Fitting a minibinder to the helical face of a plasmid stabilization protein

The surface covered by this binder was a mostly helical face of a plasmid stabilization system protein from Pirellulales, along with parts of the neighboring strands and loops. It presented a mixture of aromatic, aliphatic and charged side chains. The binder was a helical miniprotein of 82 residues. Every structure and binding effect described here came from computation, and none was measured.

The target sequence was: MSDRPLFIRPEAKQDLGEARAWYDQQQEGLGSEFLAKVYERFEEIEQSPQHYAAGYHGVRAANVDRFPYIVRFAEINSRIEVIAVHHGSRNPSEWRRRAGN

The starting binder was: QEIPPYSPEELRAMSPEEKQALRRQYRALGEELARRFMADDAEIGVNREAIGAKARQLARAQRTQPELFPEADAFYRRELAQ

In silico complex, binder last:
């Protein structure tokens, strides 16, 4: 049984799909490398969520290793919810709107 | 089924053909990871450890065997924002 399960919101899963497709268009196989780094970060978040500073609405940020993406997550409903996975240069309004829901 | 990890010395001793076969194995692992991750939310919850094992294997290989992933290495050097 997961002690504190990580849940990926549908919007964040869509973010991952779009990023994977974009990286694969740059070089075959790069999207899968990106997903592996994201998933490794998910496991680290799941084990130690408090290591990441909280900001707007309690949302925390974790960088994806080697790729310029940020995982936005928070503890919601007795679990860790991944709200967004976005390019670090993207306008923050989109993930902030998701955090208000 | 785990793909054997190799040291830098072992990789240097491999032929180009052997390294390409390893790259294909890791490519297939990554495609399976992507397929499972994107296709089945219920499976992510139920089969989380199996998906995680694939991701950990691939991420470790990227760290310890970087020459098998030349696309990622080139990307890190250029920091593309396209």
């Amino acid at each position: 049984m997961s002690d504190r399960p990580l849940f990926i919101r549908p919007e964040a899963k869509q973010d991952l799909g779009e990023a994977r497709a974009w990286y694969d268009q740059q070089q075959e196989g790069l999207g899968s490398e990106f997903l592996a780094k994201v998933y490794e970060r998910f496991e680290e978040i799941e084990q130690s969520p408090q290591h990441y500073a909280a900001g707007y609405h309690g949302v925390r940020a974790a960088n994806v290793d080697r790729f310029p993406y940020i995982v936005r997550f928070a503890e919601i409903n007795s679990r860790i919810e991944v709200i967004a996975v976005h390019h670090g240069s993207r306008n923050p309004s989109e993930w902030r709107r998701r955090a208000g829901n | 089924q785990e793909i054997p990890p190799y040291s830098p010395e072992e990789l240097r001793a491999m032929s180009p053909e052997e390294k390409q076969a390893l790259r294909r194995q890791y490519r297939a692992l990554g495609e399976e990871l992507a397929r499972r991750f994107m296709a089945d939310d219920a499976e992510i919850g139920v089969n989380r450890e199996a998906i995680g094992a694939k991701a950990r294997q691939l991420a470790r290989a990227q760290r310890t065997q970087p020459e098998l992933f030349p696309e990622a290495d080139a990307f890190y050097r250029r920091e593309l924002a396209q």

A script chose the replacements. Each mutant was built on, and compared with, the current lead, meaning the best design up to that point, which was initially the starting binder. All replacements were in the binder.

R27F+G30W+F69L+Y76L sharply decreased predicted affinity. In the starting binder, R27 formed a salt bridge with target E28, the G30 backbone hydrogen-bonded to target S32, and F69 and Y76 rested against target E33 and R66, respectively. The mutant could not be placed reliably on the target, and the loss could not be assigned to any one replacement.

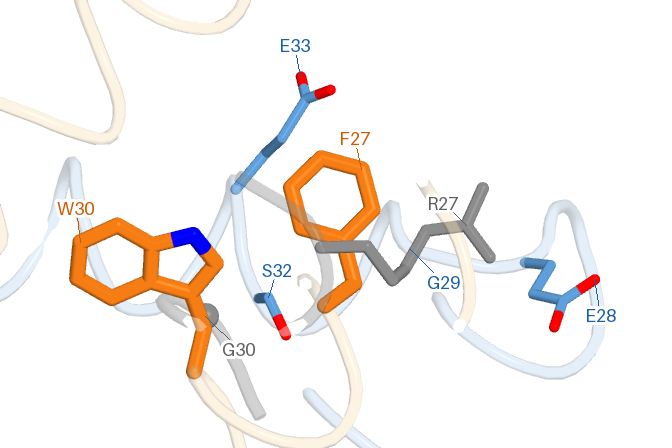
R27F and G30W near target E28, G29, S32 and E33, with old side chains in gray, new ones in orange and target residues in blue. The close-ups each come from a single predicted structure, whose polar contacts are dashed; some don't hold up in repeat predictions, and the text doesn't count them.

G30W alone was also strongly disfavored by the calculation, again leaving the binding mode uncertain. Glycine has no side chain, which probably let the binder's second helix approach target S32 closely enough for the backbone hydrogen bond. A bulky indole may simply have had no room there.

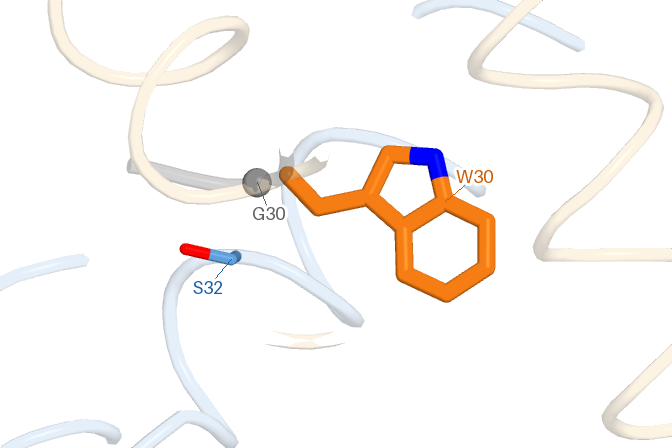
G30W beside target S32.

Q62Y, in the third helix, left predicted affinity about the same. The glutamine lay against target E33 and hydrogen-bonded to its backbone. Tyrosine stayed against E33 but bonded to the backbone of target G29 instead. Elsewhere, polar links to target K13 disappeared while contacts with target Y39 and F67 appeared, in what looked like an even trade.

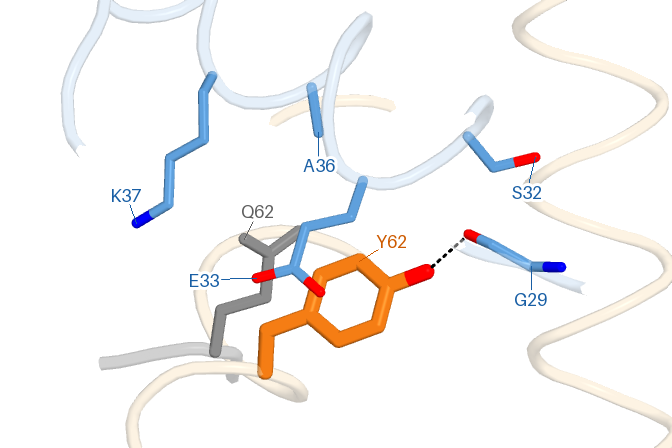
Q62Y with target G29, S32, E33, A36 and K37.

Y76H made no appreciable difference to predicted binding. From the fourth helix, histidine kept the tyrosine's contact with target R66 and also reached target F67, while binder D41 lost its salt bridge to target K13. Either ring seemed acceptable, and the replacement was not kept.

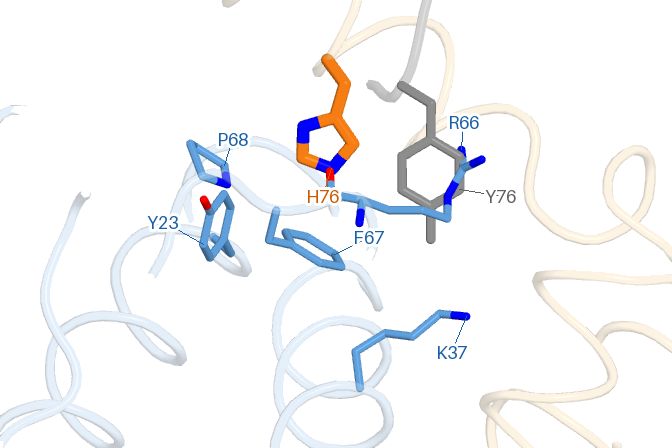
Y76H among target residues including R66, F67 and P68.

A55D was predicted to weaken binding greatly. The alanine's methyl group, on the third helix, sat against target Y39, and with aspartate no dependable model of the complex emerged. Pressing a carboxylate against an aromatic ring would probably strip away its water without offering an opposite charge in return.

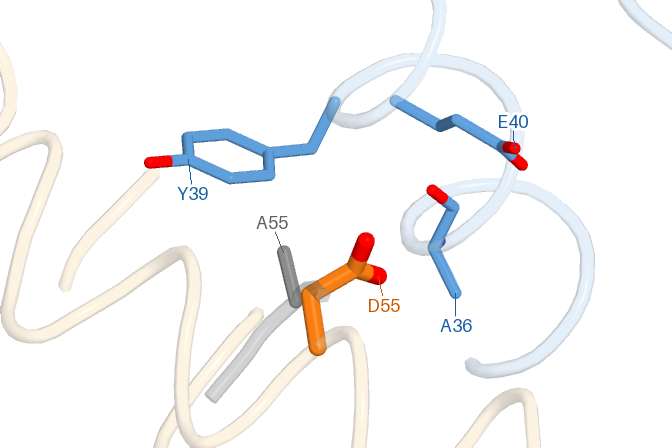
A55D with target A36, Y39 and E40.

The calculation heavily disfavored R56E+L58A+F69D+A72D. Binder R56 had paired with target E43, L58 had covered target S32 and A36, and F69 had leaned on target E33, which A72 only grazed. The mutant's position on the target was unresolved. Placing acids beside target glutamates and shrinking a nonpolar side chain were both plausible causes, but their effects could not be separated.

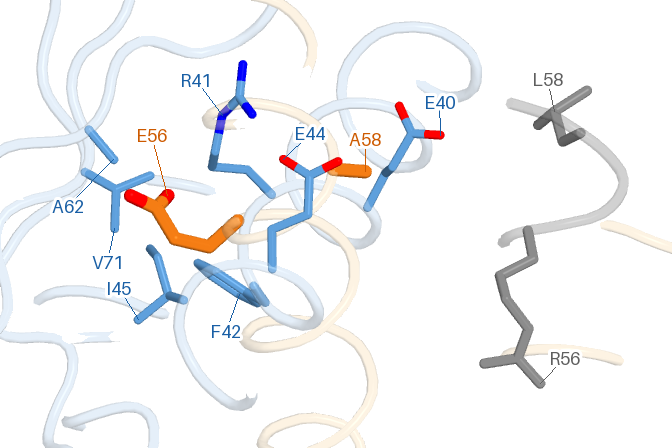
L58A and R56E, with the mutant laid onto the earlier design's pose and target residues including E40, R41, F42 and E44 drawn.

L58T brought a large decrease in predicted affinity. Leucine had reached from the third helix to the small target residues S32 and A36, whereas the threonine mutant gave no trustworthy arrangement. Threonine is shorter, more polar and less comfortable in a helix, so it may have both left a gap and unsettled the backbone.

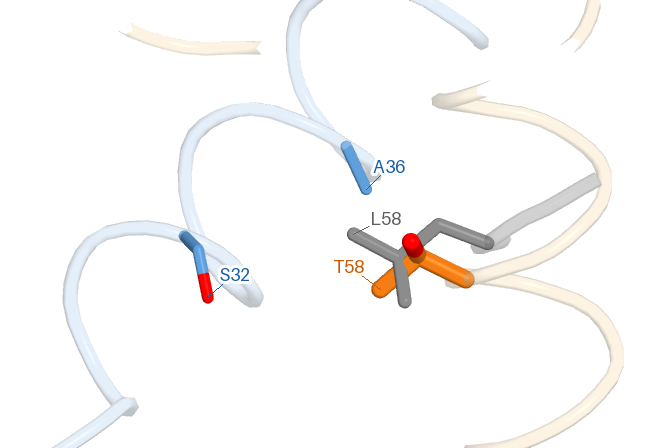
L58T opposite target S32 and A36.

L33F produced a large increase in predicted affinity. Leucine had contacted only target A36, but phenylalanine extended from the second helix across target L35, A36 and Y39. The broad ring probably covered this hydrophobic patch more completely. Binder E79 also met target W22, and the salt bridge from binder D41 to target K13 was lost. This mutant became the current lead.

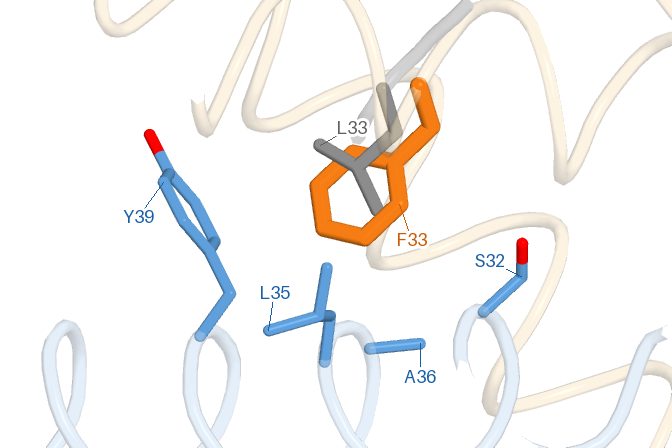
L33F with target S32, L35, A36 and Y39.

F37I, one helical turn along, was strongly disfavored by the calculation. Phenylalanine had nestled among target I8, L16, L35, Y39 and F42. Isoleucine kept L35, Y39 and the backbone hydrogen bond to target K13, but fell short of I8, L16 and F42. Being hydrophobic was apparently not enough in a pocket that called for the ring's reach.

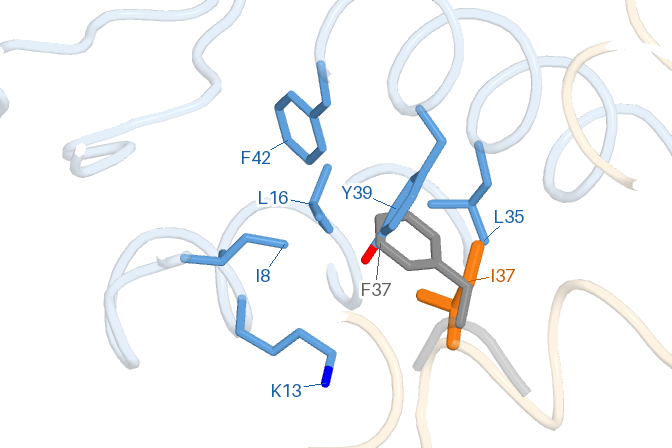
F37I surrounded by target I8, K13, L16, L35, Y39 and F42.

With R48K, predicted affinity was essentially unchanged. Lysine preserved the salt bridge from the third helix to target E46, suggesting that either positive side chain could serve. The current lead retained arginine.

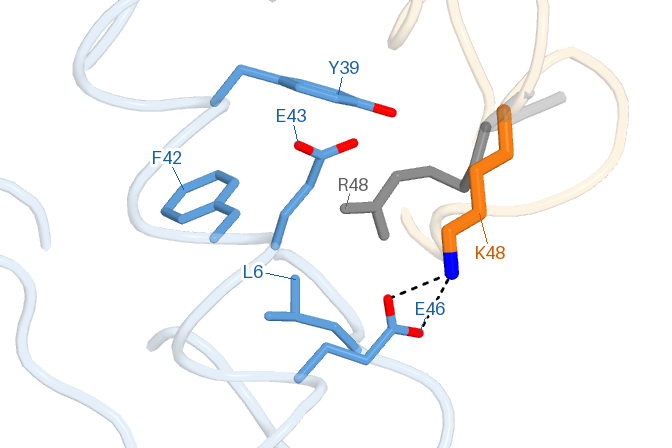
R48K near target residues including F42, E43 and E46.

R27E+E43R+Q62L+R78Q was predicted neither to strengthen nor to weaken binding. Binder position 27 gave up its salt bridge to target E28, position 43 loosened against target F7, and position 78 lost a faint contact with target W22. Meanwhile, L62 stayed on target E33 and added target K37. These effects may have been small or may have cancelled, and none of the replacements was carried forward.

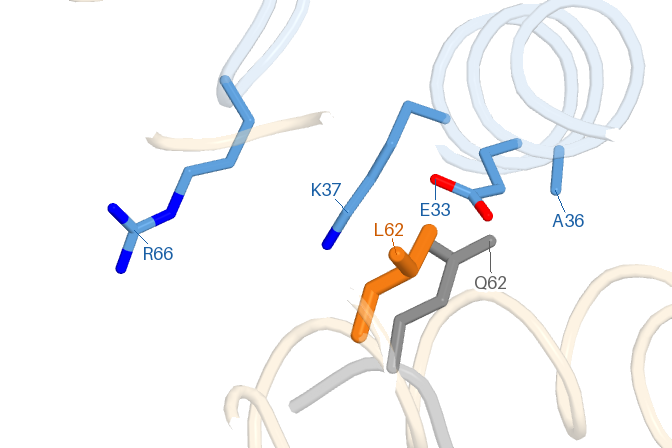
Q62L with target E33, A36, K37 and R66.

Predicted affinity decreased steeply with F33L+A55V+P70N+Q82I. Back as leucine, binder residue 33 lost target L35 and Y39 and only brushed A36. V55 still met target Y39, and residue 82 stayed clear of the interface. In a binder loop, N70 made hydrogen bonds to target Q27, E28 and E33 but lost the proline's contacts with target G29 and L30. Undoing L33F was the likeliest cause, given its earlier effect alone, although the other replacements may have contributed.

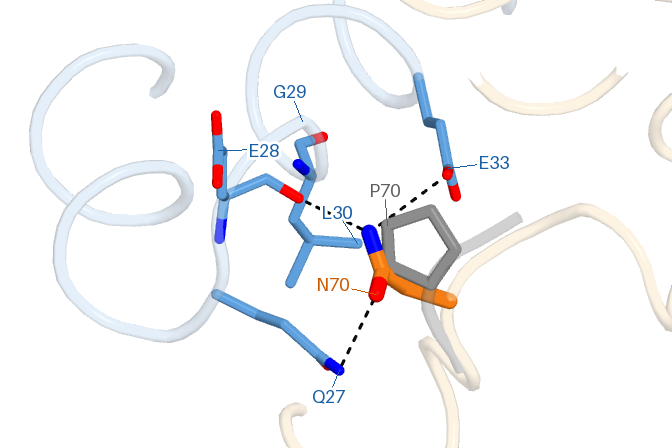
P70N beside target Q27, E28, G29, L30 and E33.

Q62M was predicted to strengthen binding and joined L33F in the current lead. Methionine kept the glutamine's contact with target E33 and added target K37. Its flexible, nonpolar chain may have suited the carbon stems of those charged residues. Leucine had reached the same residues without a net gain, though alongside other replacements, so the added contact was at best a tentative explanation.

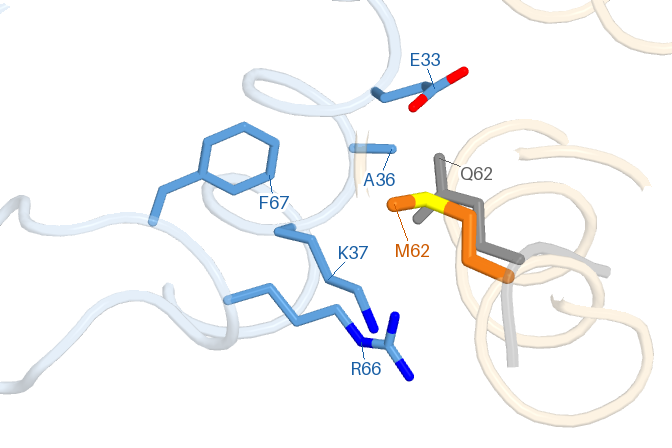
Q62M with target E33, A36, K37, R66 and F67.

G52M was disfavored by a wide margin in the calculation. This glycine in the third helix had only skimmed target Y39 and E43, while methionine made fuller contact with Y39. The contacts did not explain the loss. One possibility was that a long side chain crowded a place where the two proteins needed to sit close.

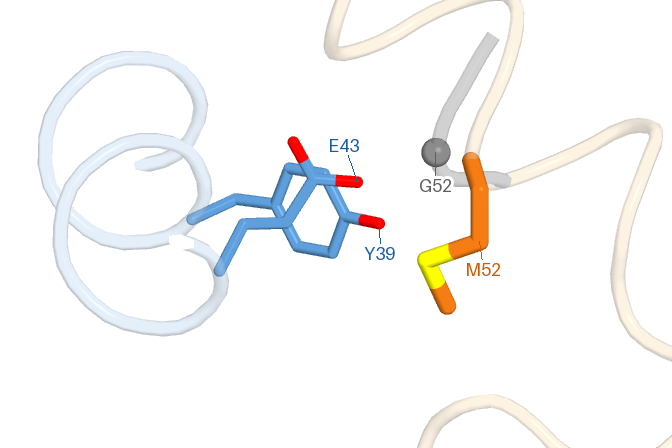
G52M next to target Y39 and E43.

R24E+K54A+A59I+E79S increased predicted affinity, and all four replacements entered the current lead. Binder A59 had hardly reached target A36, K37 and E40, whereas isoleucine settled against them. Positions 24 and 54 had no lasting target contact before or after, and S79 touched target P68 more lightly than glutamate had. Elsewhere, binder F37 gained target V38, M62 lost target K37, and the backbone hydrogen bond to target K13 passed from binder F37 to A39. Better filling at position 59 was a reasonable explanation, but no mutant isolated it.

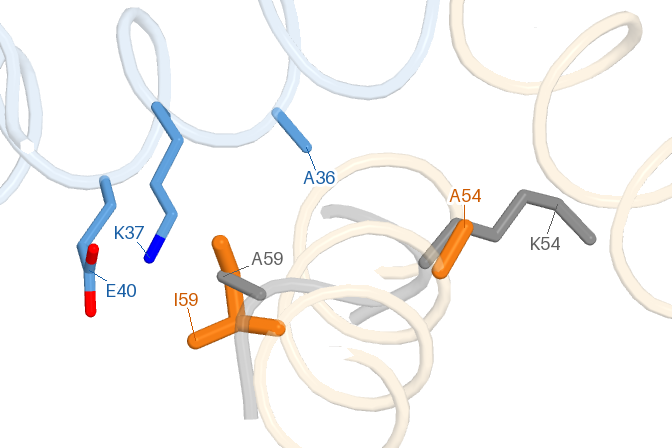
A59I and K54A with target A36, K37 and E40.

F75Q had little effect on predicted affinity and was not adopted. Although F75 had touched target Y23 and L30 in the starting complex, it had no consistent partner in the current lead, and neither did glutamine. By this stage there was apparently little at that position to lose.

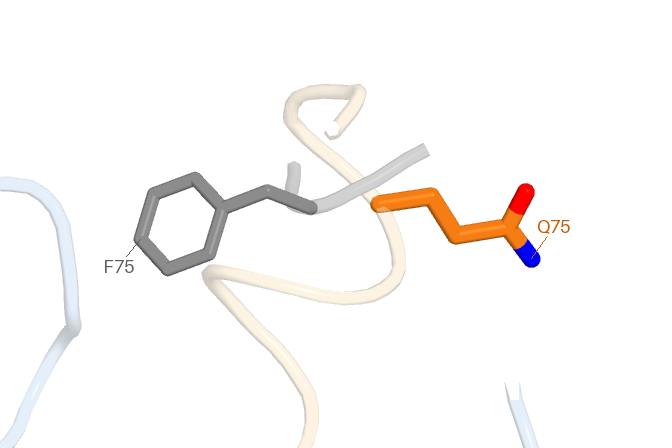
F75Q, with the old binder laid onto the new pose and no target residue close enough to draw.

The calculation was indifferent to Q20E. Neither side chain engaged the target from this part of the second helix, so the added charge presumably had little to attract or repel. The current lead stayed as it was.

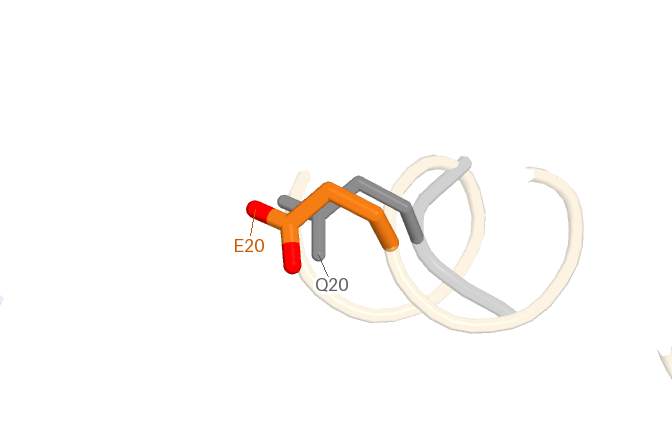
Q20E, with no target residue near enough to be shown.

I44V+I51A+I59K+S79V was predicted to weaken binding substantially. Alanine at binder position 51 kept only a trace of the contact with target Y39. K59 formed a salt bridge with target E40 but lost target A36 and K37, and the bridge from binder R56 to target E43 disappeared. Positions 44 and 79 were marginal before and after. New charge pairs, including binder D73 with target R66, seemingly could not make up for the losses, though no single replacement could be blamed.

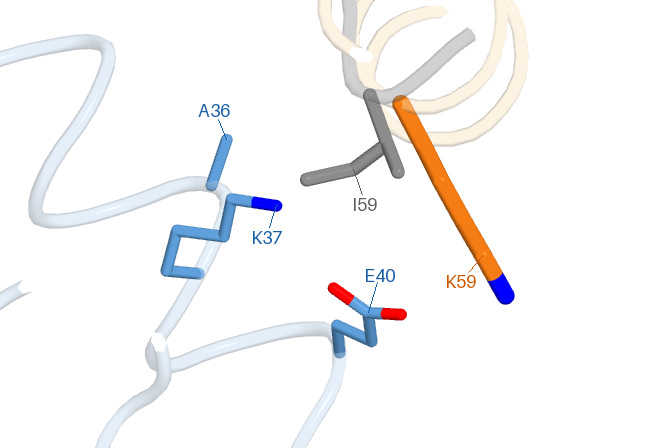
I59K facing target A36, K37 and E40.

F37I+A39Y+R48K+S79Q caused a large decrease in predicted affinity. Isoleucine at binder position 37 held on to target Y39 but lost target L16, L35, V38 and F42. The backbone hydrogen bond to target K13 moved back from binder residue 39 to 37, K48 still paired with target E46, and neither the new tyrosine nor Q79 found a stable partner. Since F37I alone had been strongly disfavored and R48K alone neutral, an underfilled pocket was the most likely cause.

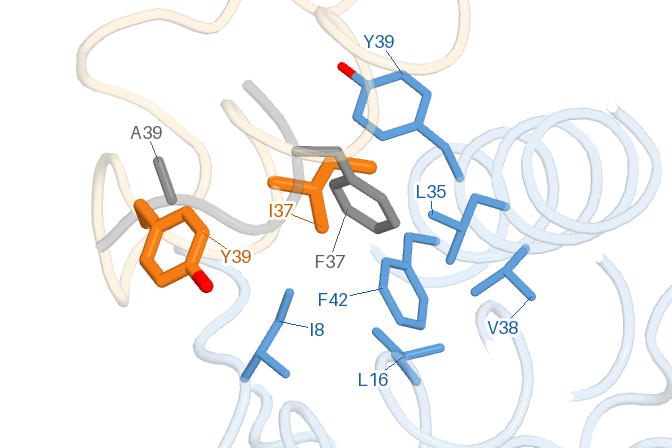
F37I and A39Y with target I8, L16, L35, V38, Y39 and F42.

The best design overall carried R24E+L33F+K54A+A59I+Q62M+E79S. Its predicted affinity was far higher than that of the starting binder, and its interface was modelled with confidence.

Its sequence was: QEIPPYSPEELRAMSPEEKQALREQYRALGEEFARRFMADDAEIGVNREAIGAAARQLIRAMRTQPELFPEADAFYRRSLAQ

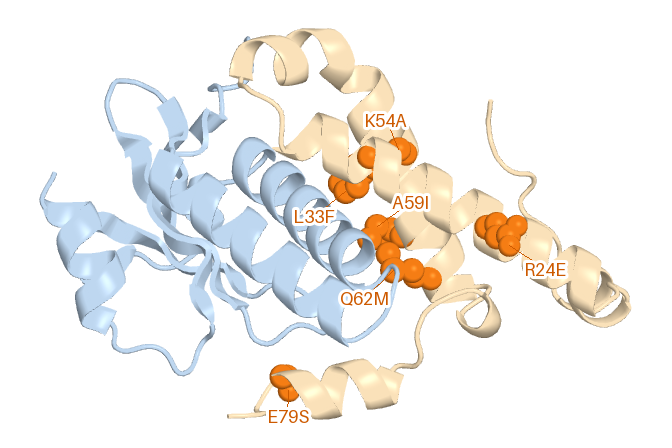
The whole final complex, with the target in pale blue, the binder in pale orange and side chains that differ from the start as orange spheres.

Against this target, the predictions chiefly favored well-fitted hydrophobic contact from the binder's second and third helices. Phenylalanines at binder positions 33 and 37 covered the patch around target L16, L35, A36, Y39 and F42, and the smaller aliphatic residues tried there fared much worse. Leucine was preferred to threonine at binder position 58, and methionine to glutamine at 62. Isoleucines at 51 and 59 extended the nonpolar surface, although the evidence for them came from combined replacements.

Around that core, the best model paired positive side chains at binder positions 48 and 56 with target E46 and E43, and either arginine or lysine served at 48. Binder positions 20, 75 and 76 tolerated the replacements tried. The calculation favored keeping small residues where the binder approached target S32 and Y39, namely glycine at 30 and 52 and alanine at 55. The changes it argued against were adding bulk or charge at those close approaches, shrinking the aromatic core and, less certainly, giving up nonpolar contact in exchange for new hydrogen bonds or salt bridges.